Fitting a nanobody to CheY

How does a binder cover greasy side chains without stranding the charged ones beside them? That is the problem on the bacterial chemotaxis response regulator CheY, where our site mixes methionine, isoleucine and leucine with glutamate and lysine across helices, strands and loops. Every structure and binding outcome here is a computed prediction, and none is measured in an assay.

Target sequence: MAKIMIIDDSLVARMSLKACIPKDAGHEIKEGNDGSVAIELYPTFQPDVTFMDLTMPGVDGMAALAEIRKLDPTARVIILTADIQTRTIERVMELGAFGLLKKPPVKDAVQAELNKALATEKQ

Starting nanobody: QVQLQESGGGLVQAGGSLRLSCAASGSIFGINRVGWYRQAPGKQRELVAVIEGGDINYADSVKGRFTISRDNAKNTVYLQMDSLRPEDTAVYYCNALKYGPSILFYWGQGTQVTVSS

Folding the sequences together gives this model.
Amino acid sequence: MAKIMIIDDSLVARMSLKACIPKDAGHEIKEGNDGSVAIELYPTFQPDVTFMDLTMPGVDGMAALAEIRKLDPTARVIILTADIQTRTIERVMELGAFGLLKKPPVKDAVQAELNKALATEKQ
Amino acid sequence: QVQLQESGGGLVQAGGSLRLSCAASGSIFGINRVGWYRQAPGKQRELVAVIEGGDINYADSVKGRFTISRDNAKNTVYLQMDSLRPEDTAVYYCNALKYGPSILFYWGQGTQVTVSS
């Protein structure tokens, strides 16, 4: 049972990602449609895991990841992106991302990253 | 599940040397990319050195002083740090990437390196 935050400007993308998360595990899920929502929700919701789309209008996923990691150096943010260029991977790793999923995410990959994030001792 | 464990950190005087080791559980070192990052207090984590395929790359700040290597038989990645400076003080993290349906990130817990003047 965990608190999961899902941030993506696409409703369809958020629905698809939610469908990959086990419903019977009793997880509490909160959603946001841009990076500013993620930053605002983070300190009050205190998610155990955040799934963050990288490309969003306004505050994008890179900016939101950076701010969340400043607020909580142990934050576990899993980035979603359609483009896995080396420069992009390097930047999210420098910002302290916990993991990265290719879009469109597949159920097994989402579950593996979620389980890894929930089982791993925070640093 | 794969785990990375760093060792070899400590306190050293400027100009000194340290060798960091990163031991992996399982056979991770046939993986696409391994490297070292560091994070100083109040700063973002930054790349120090990386091996990807046959290519080795270093941050400009450590070129000529640091050497990354790997020993696949021991499932271990090393960072030899020579001519250490106070600005090298940081927690050093081992990292590995496996490409697949997702990009699997593996991070160690970190080892502290402190360089006194």

Residues are numbered sequentially along each chain, not by an antibody scheme. Substitutions are always in the binder, and each design is made from and compared with the working design, the best so far.

1. Q: In the CDR3 loop, I103 touches target I84 and pairs backbones with target L100, while F105 lies against target V92, M93 and A97 through L100. With I to K at position 103 and F to L at position 105, is predicted binding up, down or flat? A: Down. The model finds no convincing placement. Adding charge and shrinking a ring could each spoil a greasy contact, and we cannot separate them. We keep the starting design.

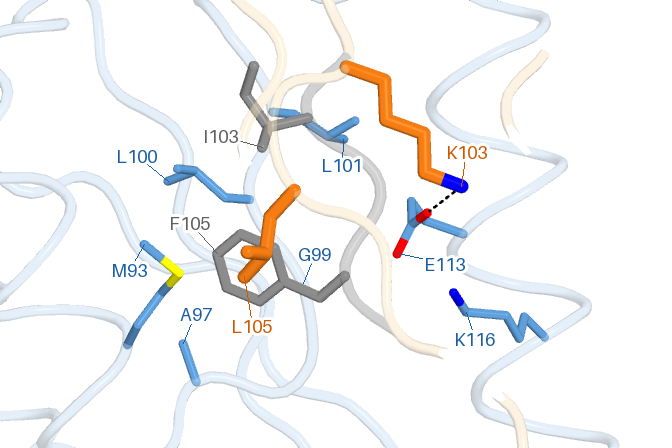
Substitutions I103K and F105L near target M93 and L100, with old side chains gray, new ones orange and target residues blue. Throughout, dashed lines are the polar contacts of just the one model drawn; some don't hold up in repeat predictions, and the text doesn't count them.

2. Q: CDR3 residue L104 only grazes target E113. Does L to F at position 104 cost us any predicted binding? A: No, it gains a great deal. F104 rests on target A112, E113 and K116, and binder Y106 now meets K116, although I103 leaves target I84. The broader ring probably covers helix surface that leucine cannot reach. This becomes the working design.

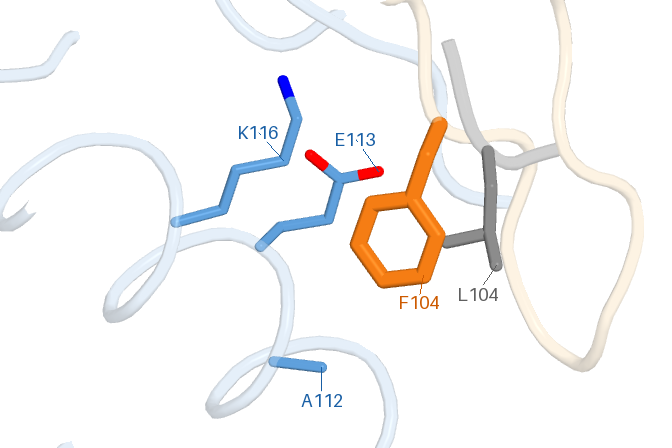
L104F beside target A112, E113 and K116.

3. Q: N57, in CDR2, has no lasting contact with the target. How does N to R at position 57 change predicted binding? A: It leaves binding about as is. R57 forms a salt bridge with target E90, and binder R33 packs against that glutamate. An exposed ion pair may barely repay the water it displaces. We keep N57.

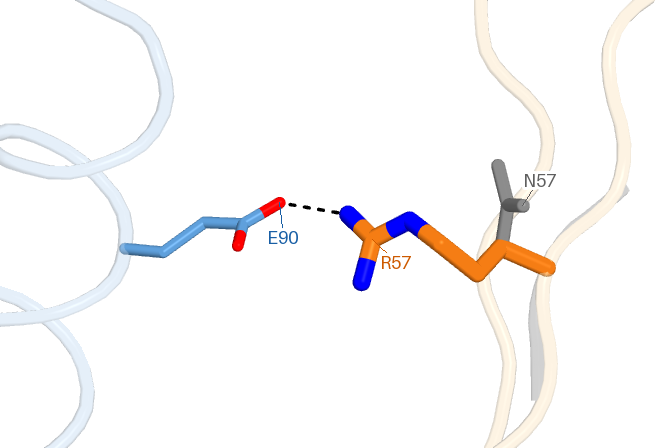
N57R with target E90.

4. Q: I103 touches target I89 and pairs backbones with L100, while Y106 rests on target K116. Is predicted binding worse or better with I to T at position 103 and Y to R at position 106? A: Much worse, with no reliable pose. Threonine offers less greasy surface and arginine could repel K116, but either might be responsible. Neither is kept.

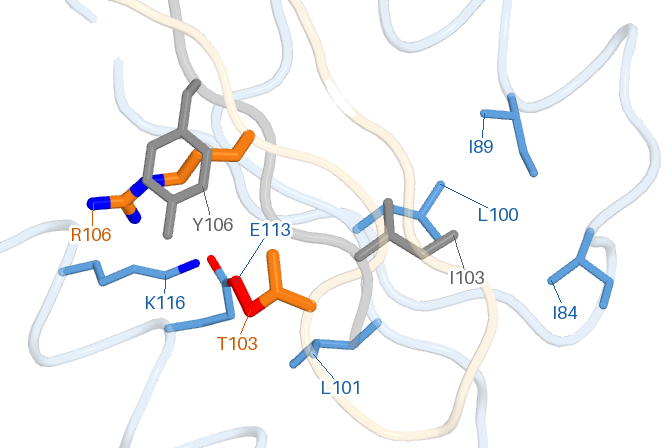
I103T and Y106R near target I89, L100 and K116.

5. Q: F104 covers target A112, E113 and K116, and Y106 shares that lysine. With F to L at position 104 and Y to D at position 106, which way does predicted binding move? A: Far down, and the complex becomes uncertain. Removing both rings probably uncovers the helix. Reversing the earlier gain at 104 should hurt, but this pair cannot tell us what aspartate does. Both rings stay.

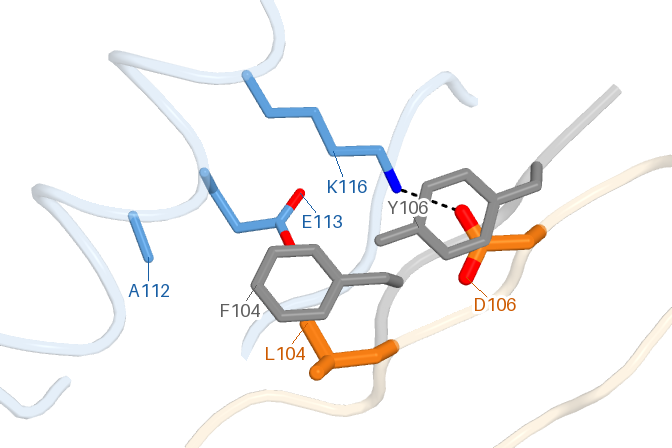
F104L and Y106D beside target A112, E113 and K116.

6. Q: D55, in CDR2, makes no steady contact, while S102, in CDR3, touches target L101 and hydrogen-bonds to E113. Do D to S at position 55 and S to A at position 102 cost any predicted binding? A: No, they gain binding. A102 sits against target A109 and E113 without the hydrogen bond, S55 stays clear, and binder Y37 slips off target M93. A snug methyl group may help, as may removing a negative charge, so neither substitution gets sole credit. Both enter the working design.

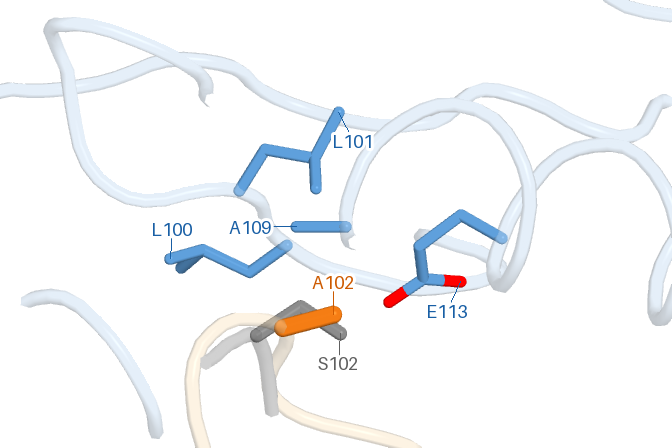
S102A among target L101, A109 and E113.

7. Q: A102 now nestles against target A109 and E113. What does A to L at position 102 do to predicted binding? A: It erodes binding severely, leaving no trustworthy pose. Since serine and alanine both fit, leucine is probably too bulky. Alanine stays.

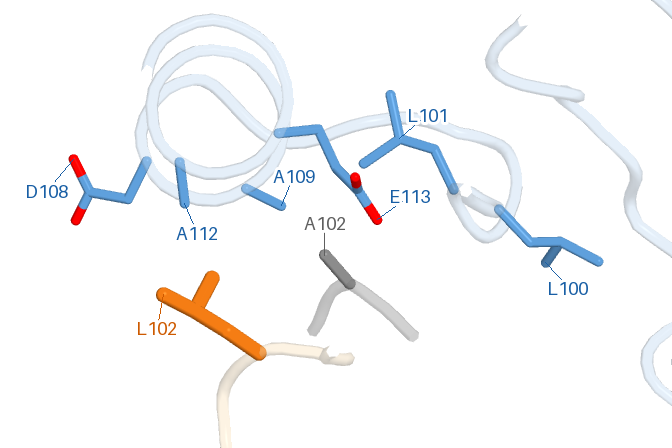
A102L laid onto the earlier design's pose, near target L101, A109 and E113.

8. Q: Neither G30, in CDR1, nor N57 holds a contact with the target. Is predicted binding worse or better with G to S at position 30 and N to R at position 57? A: Neither; it is about unchanged. S30 touches nothing steadily, R57 again pairs with target E90, and binder Y37 regains target M93. Extra contacts evidently need not improve a design, and we keep neither substitution.

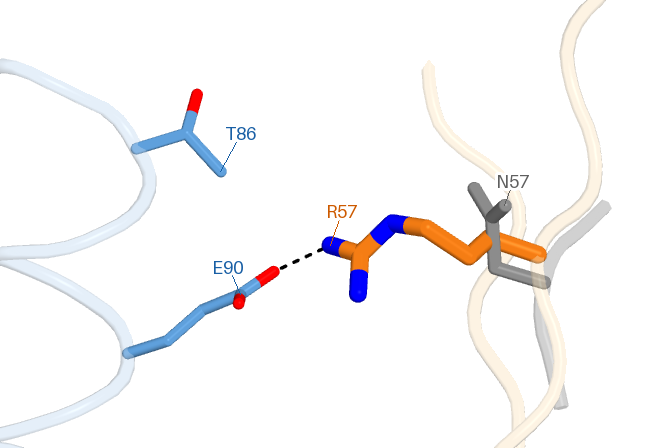
N57R near target T86 and E90.

9. Q: CDR3 residue Y99 just brushes target I89. Does Y to R at position 99 send predicted binding up, down or nowhere? A: Sharply down. R99 finds no stable partner, binder L97 loses target M93, and binder A102 loses target A109. The tyrosine may support the loop's shape, which would make it more important than its light contact suggests. We retain it.

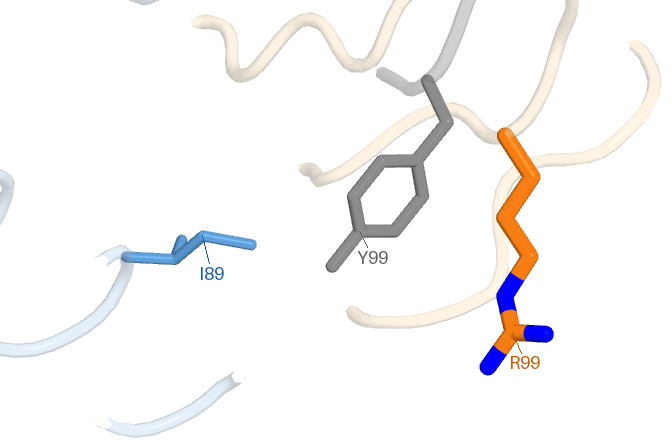
Y99R with target I89.

10. Q: F105 is surrounded by target I89, V92, M93 and A97 through L100. Does F to Y at position 105 carry a predicted cost? A: Yes, much binding is lost, and no pose is convincing. The added hydroxyl probably lacks room or a polar partner in this greasy pocket. Phenylalanine stays.

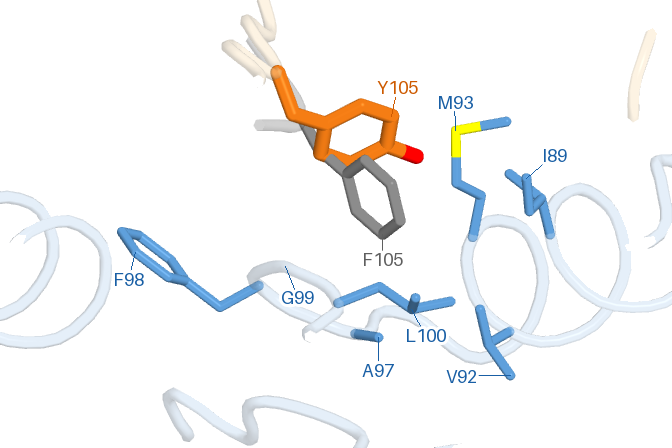
F105Y laid onto the earlier design's pose, among target I89, V92, M93 and A97 through L100.

11. Q: L97, in CDR3, leans on target M93, and I103 meets target L100 through both packing and a backbone hydrogen bond. How do L to G at position 97 and I to V at position 103 change predicted binding? A: They erode it badly, and the binder cannot be placed with confidence. Both remove hydrophobic surface, and glycine may also loosen the loop, but their shares are unknown. Both are dropped.

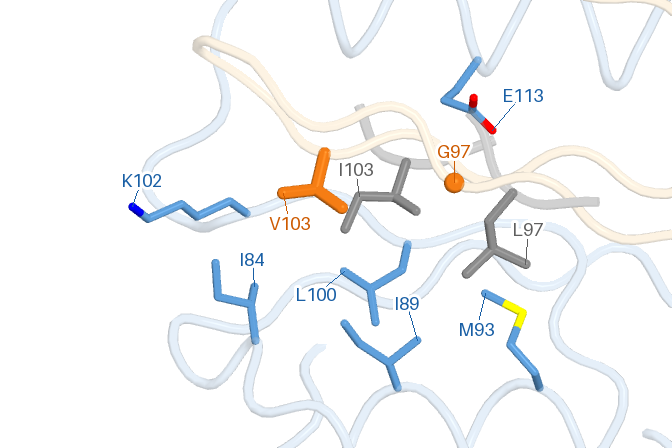
L97G and I103V near target I89, M93 and L100.

12. Q: Y106 lies against target K116. Is predicted binding worse or better with Y to D at position 106 alone? A: Far worse, with no dependable pose, even though F104 is present. Aspartate might be expected to attract lysine, but the ring's contact with the lysine's carbon chain seems to matter more. We keep tyrosine.

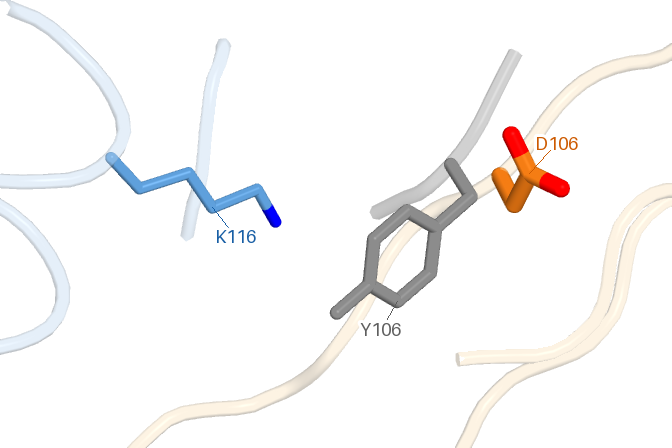
Y106D with target K116.

13. Q: F105 fills the pocket by target M93, and its backbone hydrogen-bonds to target K116. With F to G at position 105, is predicted binding up, down or flat? A: Far down, with no settled placement. Glycine could still make a backbone bond, so the likely trouble is an empty pocket and a floppier loop. The working design stands.

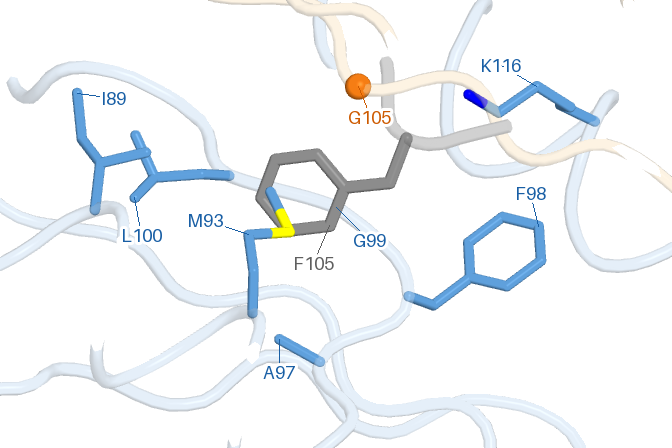
F105G near target I89, M93, F98, L100 and K116.

14. Q: L97 has target M93 as its partner. Does L to I at position 97 cost us predicted binding? A: No, it gains binding. I97 still touches M93, while binder Y37 regains M93 and hydrogen-bonds to target E94. This comes despite binder F105 losing target L100 and binder E52 approaching the like-charged target E90. Branching nearer the backbone may seat the neighbors better. This is the new working design.

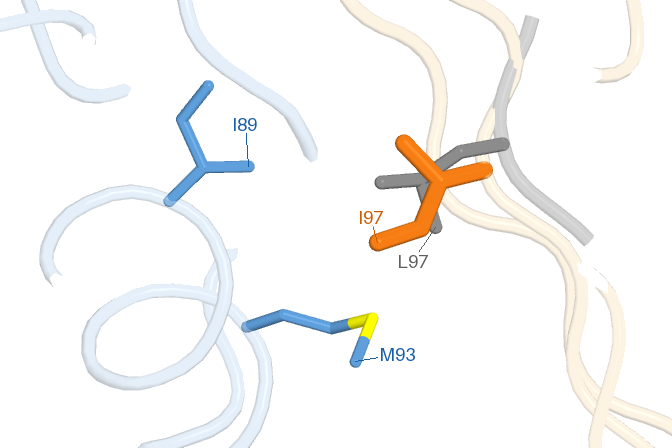
L97I beside target I89 and M93.

15. Q: R33, in CDR1, packs against target E90 and forms a salt bridge with it. What does R to S at position 33 do to predicted binding? A: It erodes binding greatly. S33 holds no contact, binder Y37 loses its bond to target E94, and binder I103 leaves target I89. The ion pair probably steadies this whole side of the interface. Arginine stays.

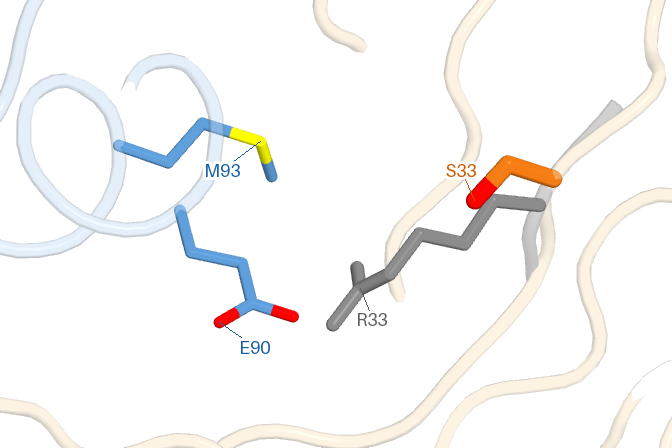
R33S near target E90 and M93.

16. Q: F104 spans target A112, E113 and K116. Is predicted binding worse or better with F to Y at position 104? A: Much worse. Y104 keeps E113 and K116 but loses A112, and binder A102 loses target A109. The hydroxyl may push the ring away from the helix. We keep phenylalanine.

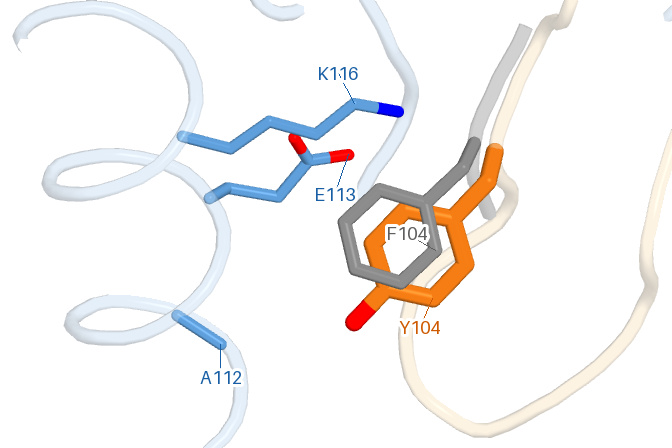
F104Y beside target A112, E113 and K116.

17. Q: A102 still touches target A109 and E113, now with I97 in the binder. Which way does A to L at position 102 move predicted binding? A: Far down, again without a credible pose. The space seems just as tight in this background, so A102 remains.

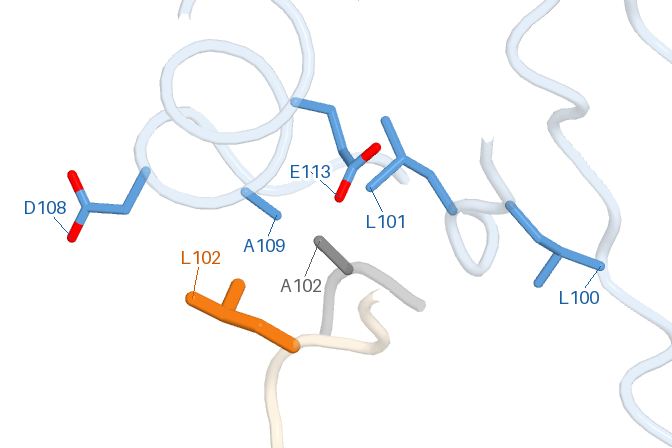
A102L among target L101, D108, A109 and E113.

18. Q: R33 is the salt-bridge partner of target E90. Does R to Q at position 33 cost any predicted binding? A: Yes, a great deal. Q33 makes no lasting contact, and the links to target E94 and I89 vanish as they do with serine. A longer neutral side chain is no rescue, suggesting that arginine's charge, and perhaps its reach, is needed. R33 is retained.

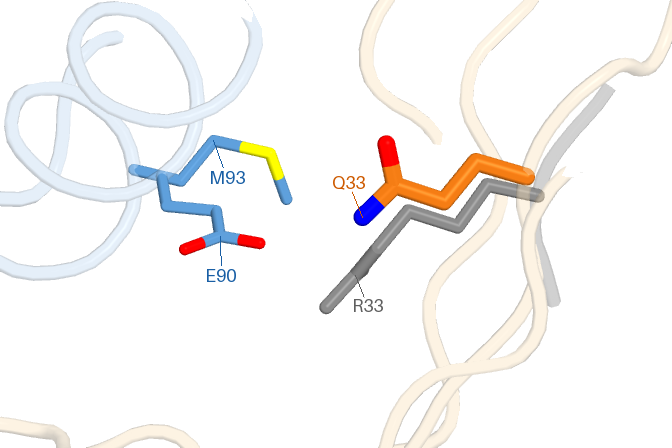
R33Q near target E90 and M93.

19. Q: N95, at the base of CDR3, touches target M93. How does N to K at position 95 change predicted binding? A: It erodes binding heavily, and no reliable complex emerges. A long, charged side chain probably fits poorly against the covered methionine. We keep asparagine.

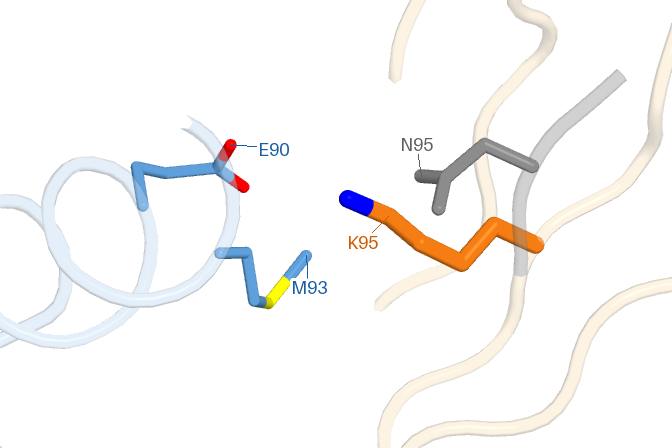
N95K near target E90 and M93.

The best overall is design 14, which carries D to S at position 55, L to I at position 97, S to A at position 102 and L to F at position 104. It is predicted to bind far better than the start, with moderate confidence in the modelled interface.

Final nanobody: QVQLQESGGGLVQAGGSLRLSCAASGSIFGINRVGWYRQAPGKQRELVAVIEGGSINYADSVKGRFTISRDNAKNTVYLQMDSLRPEDTAVYYCNAIKYGPAIFFYWGQGTQVTVSS

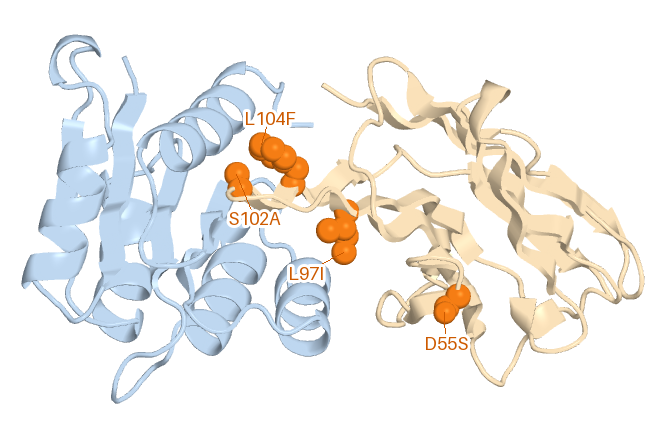
The final complex, with the target pale blue, the binder pale orange and side chains that differ from the start as orange spheres.

What does this target want? The predictions favor an interface carried mostly by CDR3. Binder F105 fills the hydrophobic pocket by target I89, V92 and M93, while binder Y37, N95, I97 and W107 surround that methionine. Binder I103 pairs backbones with target L100, although its side chain is never tested alone. Along the target helix from A109 to K116, the predictions favor a small residue at binder position 102, phenylalanine at 104 and tyrosine at 106. They also favor tyrosine at 99 and arginine at 33, opposite target E90, whereas another arginine at 57 adds no clear benefit.

The predictions argue against hydroxyls on the rings at 104 and 105, an emptied pocket at 105, bulk at 102, a neutral residue at 33, and the charged replacements tried at 95, 99 and 106.